Sequence changes in a minibinder against bacterial glutaredoxin

The target was a bacterial glutaredoxin: MKIQIYTTQICPFCTAAKQLLSSKALPFDEIKVDNNPNLRAEMERLSGQYTVPQIWVSGSHVGGYTDLVECDRSGRLDAMLDD

The starting binder was: SNYHSERLVSKAQRRALLRRVAPEVLAEYASDPGFDAELLLDVVRAFFDQPEGEITVARMLRLVEETAESTDSPRERAFFLRVIELLKEKLAAQ

The predicted pose of the binder on its target:
């Protein structure tokens, strides 16, 4: 899918990010890093961040929840997905 | 405790508590430039909606505590801690 999100099971910002994507009918691949230090390290390597969520859209790193909201509010999220 | 931590709260009750808290915390942050308090309330709202059934008051408050712990931003953390205080106040008044 065009959207990937790294999450943990107990993650309020992840819940908010997934609800935002679902409210726009946007499919995504969820990558749960719970009890998976290799996968968490890979997320950090790719994003430069330890925190979840981390979101990619069409191969570009958007960031976390607040970055996703700003991306959506600016129209950039829809533009990235139209490409 | 003042807010009866073992009391059960439904999804509707959690939503109602947040509706009572939201205007107060938003008013407190209204003059804080560059801080989007509405966005952070949406995080709490989303997480309050996640459990399908009743949960204890203790569990509900723990969800907001986990939210405060999940950010590296001291301003965001302070916001969520304030939400916890207001929730406790509304619960104690019931």
């Amino acid at each position: 899918m065009k959207i990937q999100i790294y999450t943990t099971q107990i993650c309020p910002f992840c819940t908010a990010a997934k609800q935002l994507l679902s409210s726009k009918a946007l499919p995504f691949d969820e990558i749960k890093v719970d009890n998976n230090p290799n996968l968490r390290a890979e997320m950090e390597r790719l994003s430069g961040q330890y925190t979840v969520p981390q979101i990619w859209v069409s191969g570009s790193h958007v960031g976390g929840y607040t970055d996703l909201v700003e991306c959506d509010r600016s129209g950039r999220l829809d533009a990235m997905l139209d490409d | 405790s003042n807010y009866h931590s073992e009391r059960l709260v439904s999804k509707a009750q959690r939503r109602a508590l947040l509706r009572r808290v939201a205007p107060e915390v938003l008013a407190e942050y209204a003059s804080d430039p560059g801080f989007d308090a509405e966005l952070l309330l949406d995080v709490v709202r989303a997480f309050f909606d996640q459990p399908e059934g009743e949960i204890t008051v203790a569990r509900m408050l723990r969800l907001v505590e986990e939210t405060a712990e999940s950010t590296d931003s001291p301003r965001e953390r302070a916001f969520f801690l304030r939400v916890i205080e207001l929730l406790k106040e509304k619960l104690a008044a019931q």

All structures and binding outcomes here were computational predictions, and none was measured.

The first design combined E66K, in the binder's third helix, with T71I, in a loop. Under these changes, predicted binding was worse. Glu66 had grazed the target's Ile10 and Pro12, and Thr71 its Phe13, but the variant could not be placed reliably. Neither the charge reversal nor the lost hydroxyl could be singled out.

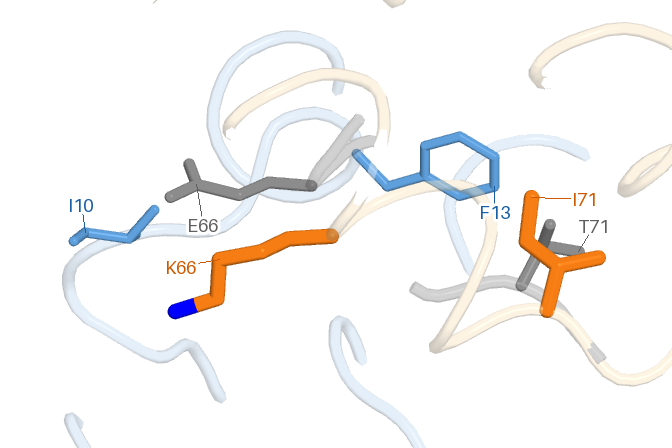
E66K and T71I with target Ile10 and Phe13, showing old side chains in gray, new ones in orange and target residues in blue. In every panel, a dashed line is a polar contact in that particular model; the text counts only contacts that most of the models share.

What D49A and T67S did together was reduce expected binding. Asp49, in the binder's second helix, had brushed target Gln19, while Thr67, in the third, had rested on target Pro12. Both side chains became smaller, and no dependable complex emerged to show which loss mattered.

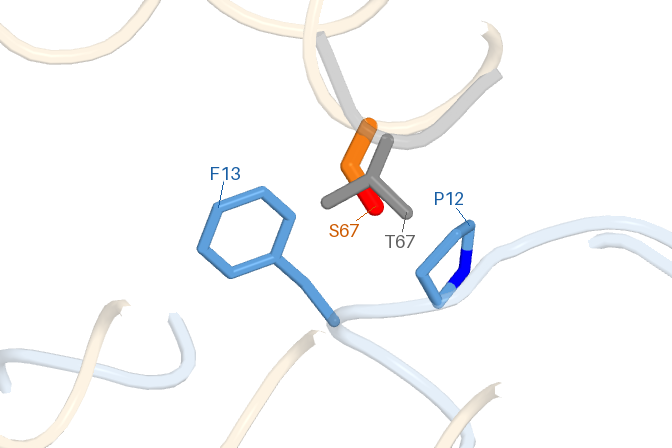
T67S, overlaid on the earlier pose, with target Pro12 and Phe13.

When the binder took on A46F, its modelled engagement was impaired. Ala46, in the second helix, had sat against target Thr15 and Ala16 and made a backbone hydrogen bond to Gln19. The variant's placement was uncertain, plausibly because a phenyl ring could not fit where a methyl group had.

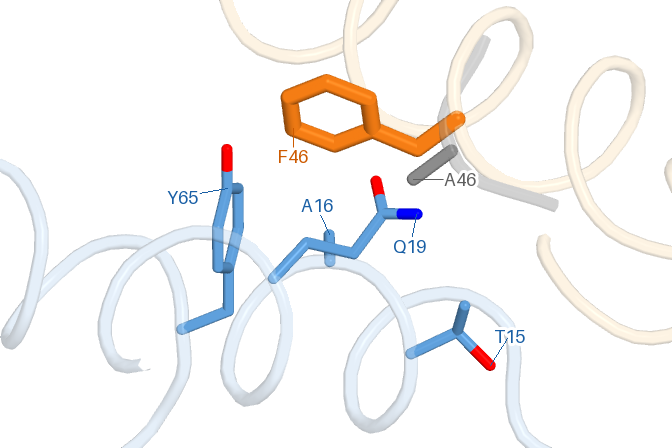
A46F with target Thr15, Ala16, Gln19 and Tyr65.

Under D49L alone, predicted binding was worse. Replacing the carboxylate with a hydrophobic side chain left no convincing docked arrangement. Asp49's faint contact with target Gln19 did not explain this.

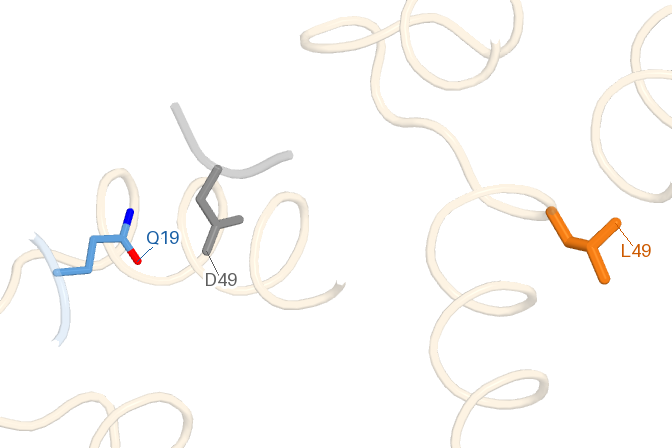
D49L, overlaid on the earlier pose, with target Gln19.

What L39A and V43L did, both in the second helix, was lower computed binding. Leu39 had lain against target Tyr65, Thr66 and Val69, and Val43 among target Pro12, Phe13, Ala16 and Tyr65. With one hydrophobic side chain shortened and the other lengthened, the binder had no trustworthy position.

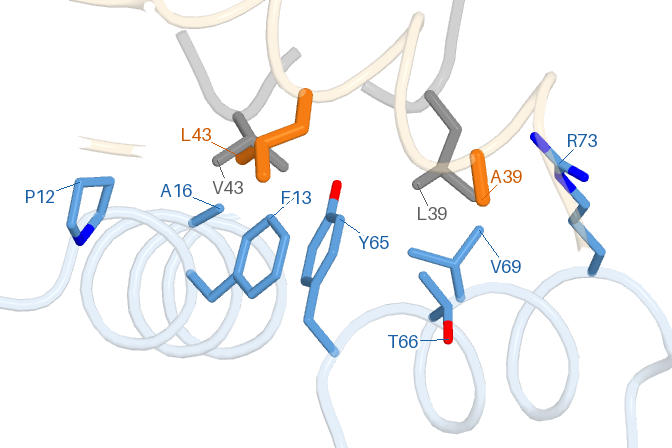
L39A and V43L with target Pro12, Phe13, Ala16, Tyr65, Thr66 and Val69.

When the binder took on L39A alone, its predicted engagement was greatly enhanced, and this design replaced the starting binder as the incumbent. Ala39 gave up target Thr66, kept Tyr65 and Val69, and gained a backbone hydrogen bond to Tyr65. The smaller side chain probably let the helix settle closer. The comparison also implicated V43L in the previous result, since nothing else separated the two designs.

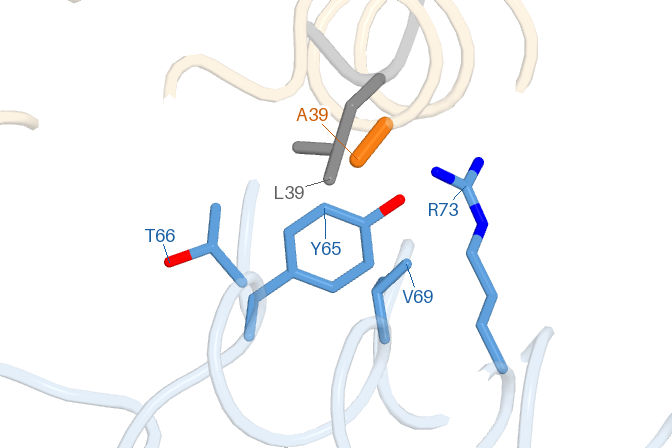
L39A with target Tyr65, Thr66, Val69 and Arg73.

Under F47Y and E76W, modelled binding was far worse than the incumbent's. Phe47, in the second helix, had leaned on target Pro12 and Thr15, while Glu76, in the fourth, had skimmed target Phe13 and Thr66. Either the added hydroxyl or the bulky indole might have interfered, but the new complex was too uncertain to tell.

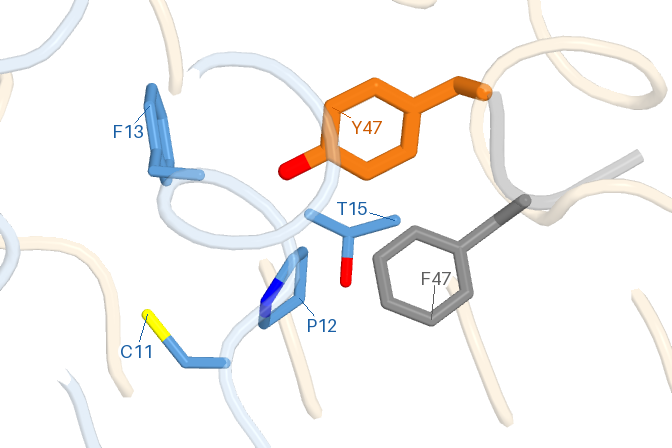
F47Y, overlaid on the earlier pose, with target Cys11, Pro12, Phe13 and Thr15.

What the loop change D36P did was sharply reduce predicted binding. Asp36 had formed a salt bridge with target Arg73, which uncharged proline could not replace. The binder adopted a different pose, with Pro36 against target Ala16 and Gln19, suggesting that the charge pair had helped orient it.

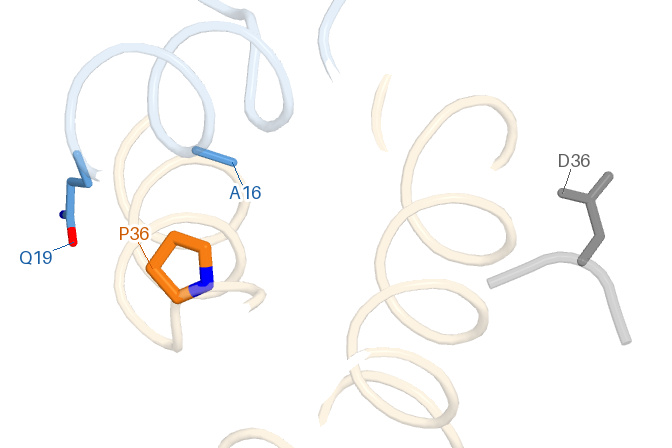
D36P with target Ala16 and Gln19, the earlier binder overlaid on the variant's pose.

When the binder took on D42N and F48L in its second helix, its expected engagement was greatly enhanced, and both changes joined the incumbent. Asp42 had lightly touched target Tyr65, and Asn42 grazed both Tyr65 and Ala16. Position 48 made no consistent target contact before or after. These contacts did not explain so large a gain, and neither change was tested alone.

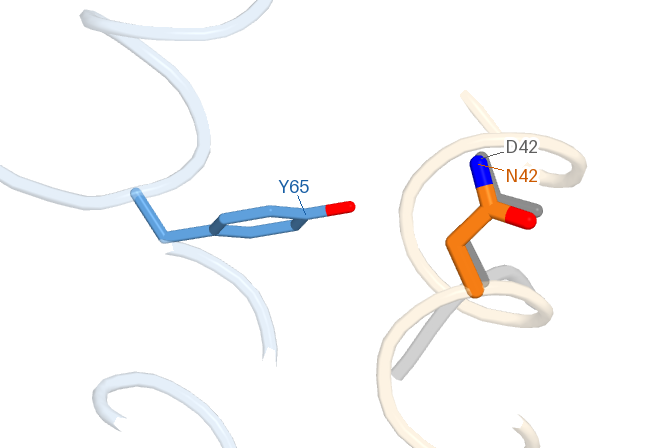
D42N with target Tyr65.

Under D36E and F47V, predicted binding was worse. Glu36 kept the salt bridge to target Arg73, but the longer side chain brought its negative charge near target Glu70. Val47 still met target Pro12, as Phe47 had. Charge repulsion, the smaller hydrophobic surface or both may have been responsible.

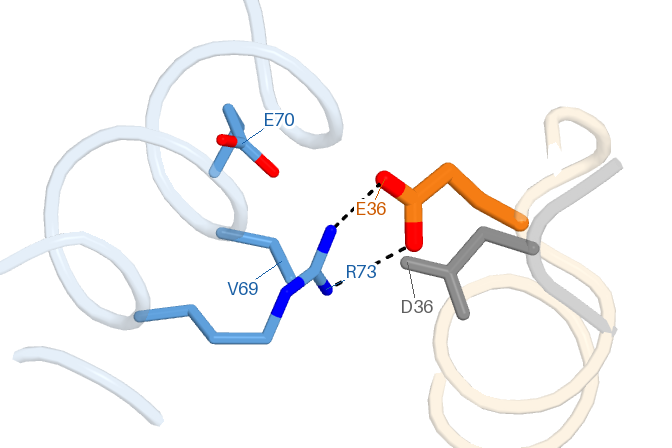
D36E with target Val69, Glu70 and Arg73.

What L40I and T67V did was boost computed binding, and both were carried forward. Leu40, in the second helix, had pressed against target Phe13, whereas Ile40 only brushed Phe13 and Thr66. Val67 retained threonine's contact with target Pro12. Exchanging a hydroxyl for a methyl may have suited that nonpolar ring, although the credit belonged to the pair.

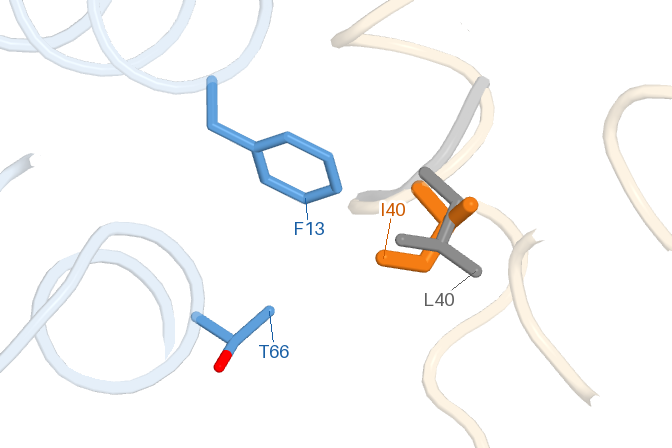
L40I with target Phe13 and Thr66.

When the binder took on D36Y, its predicted engagement was severely impaired. The salt bridge to target Arg73 vanished, Tyr36 found no lasting partner, and the pose changed. Two very different uncharged residues had now behaved alike here, strengthening the inference that the charge mattered.

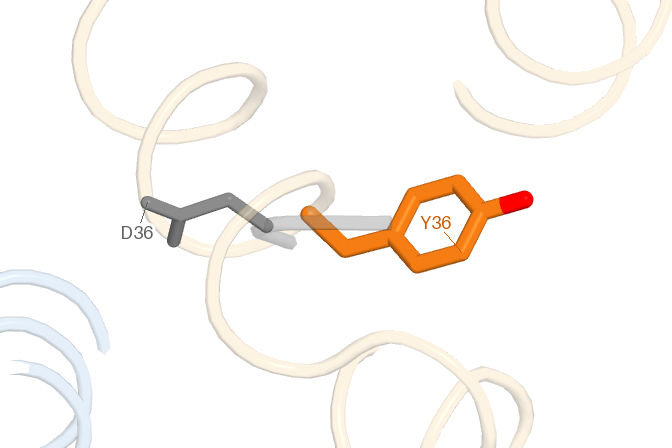
D36Y, the earlier binder overlaid on the variant's pose, with no target residues drawn.

Under A39V and the third-helix change S70D, modelled binding was worse. Val39 contacted target Tyr65 and Val69 but lacked alanine's backbone hydrogen bond, while Asp70 stayed on target Pro12 like Ser70. Elsewhere, binder Val43, Ala46 and Thr71 lost their packing against target Ala16, Gln19 and Phe13, respectively. Extra bulk at 39 or charge at 70 may have eased the surfaces apart.

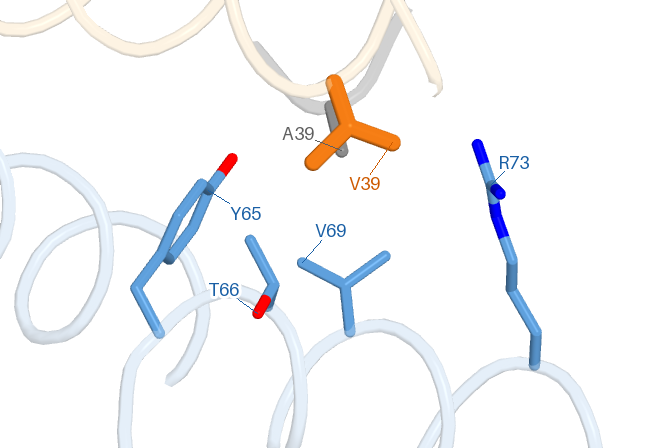
A39V with target Tyr65, Thr66, Val69 and Arg73.

What V43L and F47W did was cut predicted binding steeply. Leu43 kept target Phe13, Ala16 and Tyr65 but lost Pro12. Trp47 spread beyond Pro12 to target Ile10, Cys11 and Thr15, yet binder Glu76 and Phe80 both lost their packing on target Phe13. The larger side chains seemed to gain local contact at the expense of the overall fit.

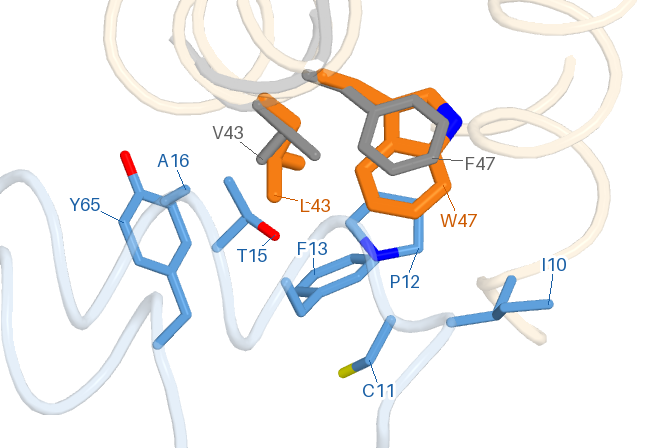
V43L and F47W with target Ile10, Cys11, Pro12, Phe13, Thr15, Ala16 and Tyr65.

When the binder took on S70T and T71S, its expected engagement was impaired. Thr70 remained on target Pro12, but Ser71 only skimmed target Phe13, where Thr71 had sat firmly. Binder Ile40 gained packing against that ring, which apparently did not compensate for adding a methyl at 70 and removing one at 71.

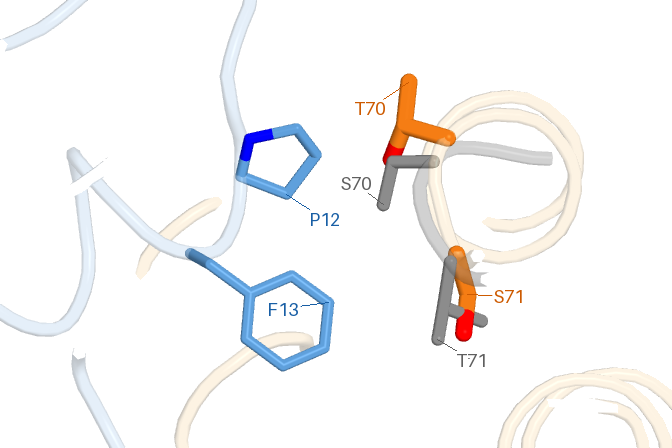
S70T and T71S with target Pro12 and Phe13.

Under N42S and S70A, predicted binding was worse. Ser42 kept asparagine's light contacts with target Ala16 and Tyr65, and Ala70 reached target Phe13 as well as Pro12. The contacts offered no clear reason for the decline.

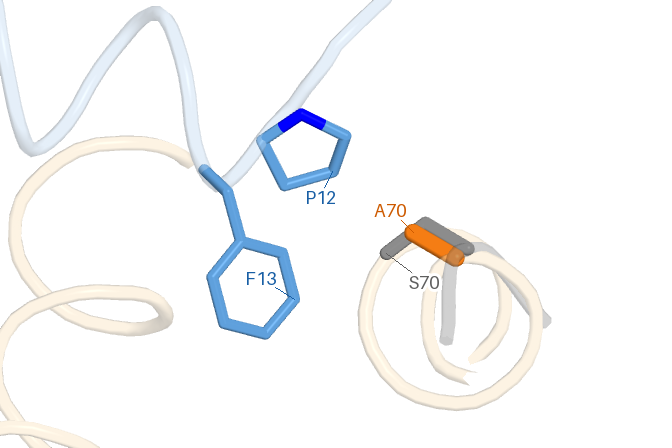
S70A with target Pro12 and Phe13.

What S70R did was greatly reduce modelled binding. Arg70 lay against target Pro12 just as serine had, so no lost contact accounted for the drop. A long, charged side chain may have been costly beside this largely nonpolar patch.

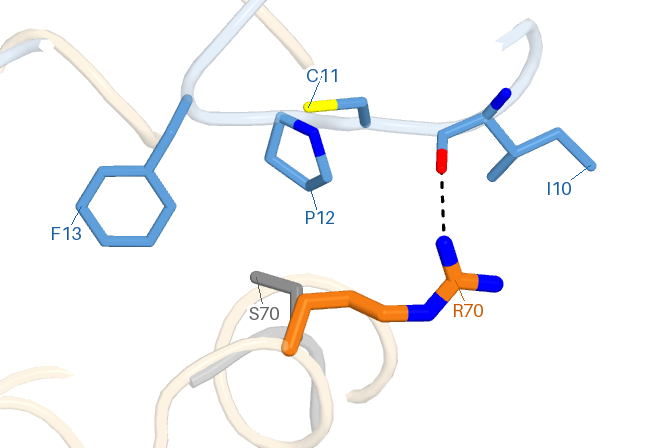
S70R with target Ile10, Cys11, Pro12 and Phe13.

When the binder took on S70W, its predicted engagement was impaired. Trp70 added target Cys11 and Phe13 to serine's contact with Pro12, but touching more residues did not help. Together with the arginine result, this suggested that the position accommodated bulk poorly.

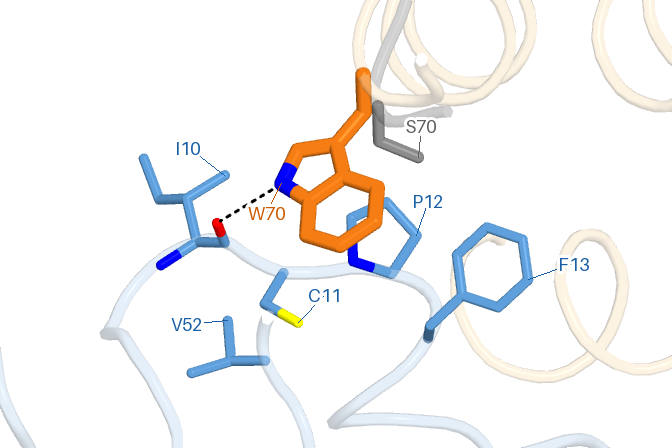
S70W with target Ile10, Cys11, Pro12, Phe13 and Val52.

The best design carried L39A, L40I, D42N, F48L and T67V. It had a confidently modelled interface and was predicted to bind far better than the starting binder.

Its sequence was: SNYHSERLVSKAQRRALLRRVAPEVLAEYASDPGFDAEAILNVVRAFLDQPEGEITVARMLRLVEEVAESTDSPRERAFFLRVIELLKEKLAAQ

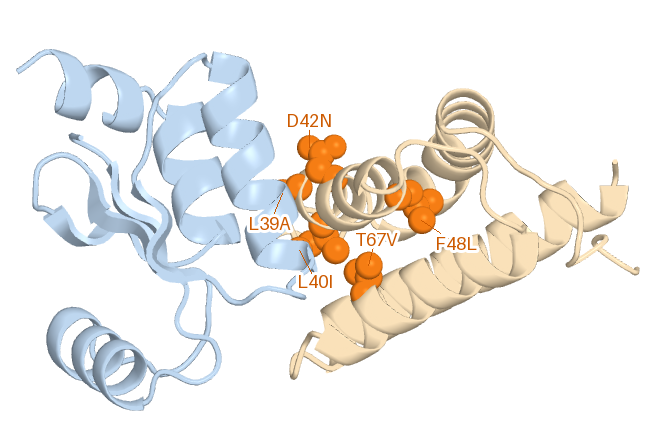
The whole final complex, with the target in pale blue, the binder in pale orange and side chains that differ from the start as orange spheres.

Overall, the predictions favored a close, mostly nonpolar fit around the target's Pro12 and Phe13. Binder Phe47, Val67 and Ser70 met the proline, while Thr71, Glu76 and Phe80 met the phenylalanine. Val43 touched both and reached target Ala16 and Tyr65. On either side of it, the models preferred alanine at binder positions 39 and 46, with backbone hydrogen bonds to target Tyr65 and Gln19, and binder Gln50 rested on target Thr15. At binder position 36 they favored a short acidic side chain facing target Arg73. Asn42 with Leu48, and Ile40 with Val67, were supported only as pairs.

The predictions argued against removing the binder's charge at 36, placing large side chains at 39, 46 or 70, and putting leucine at 43 or 49. Replacements of Phe47 and Thr71 also fared worse, though always alongside another change. The clearest single predicted gain came from making a side chain smaller.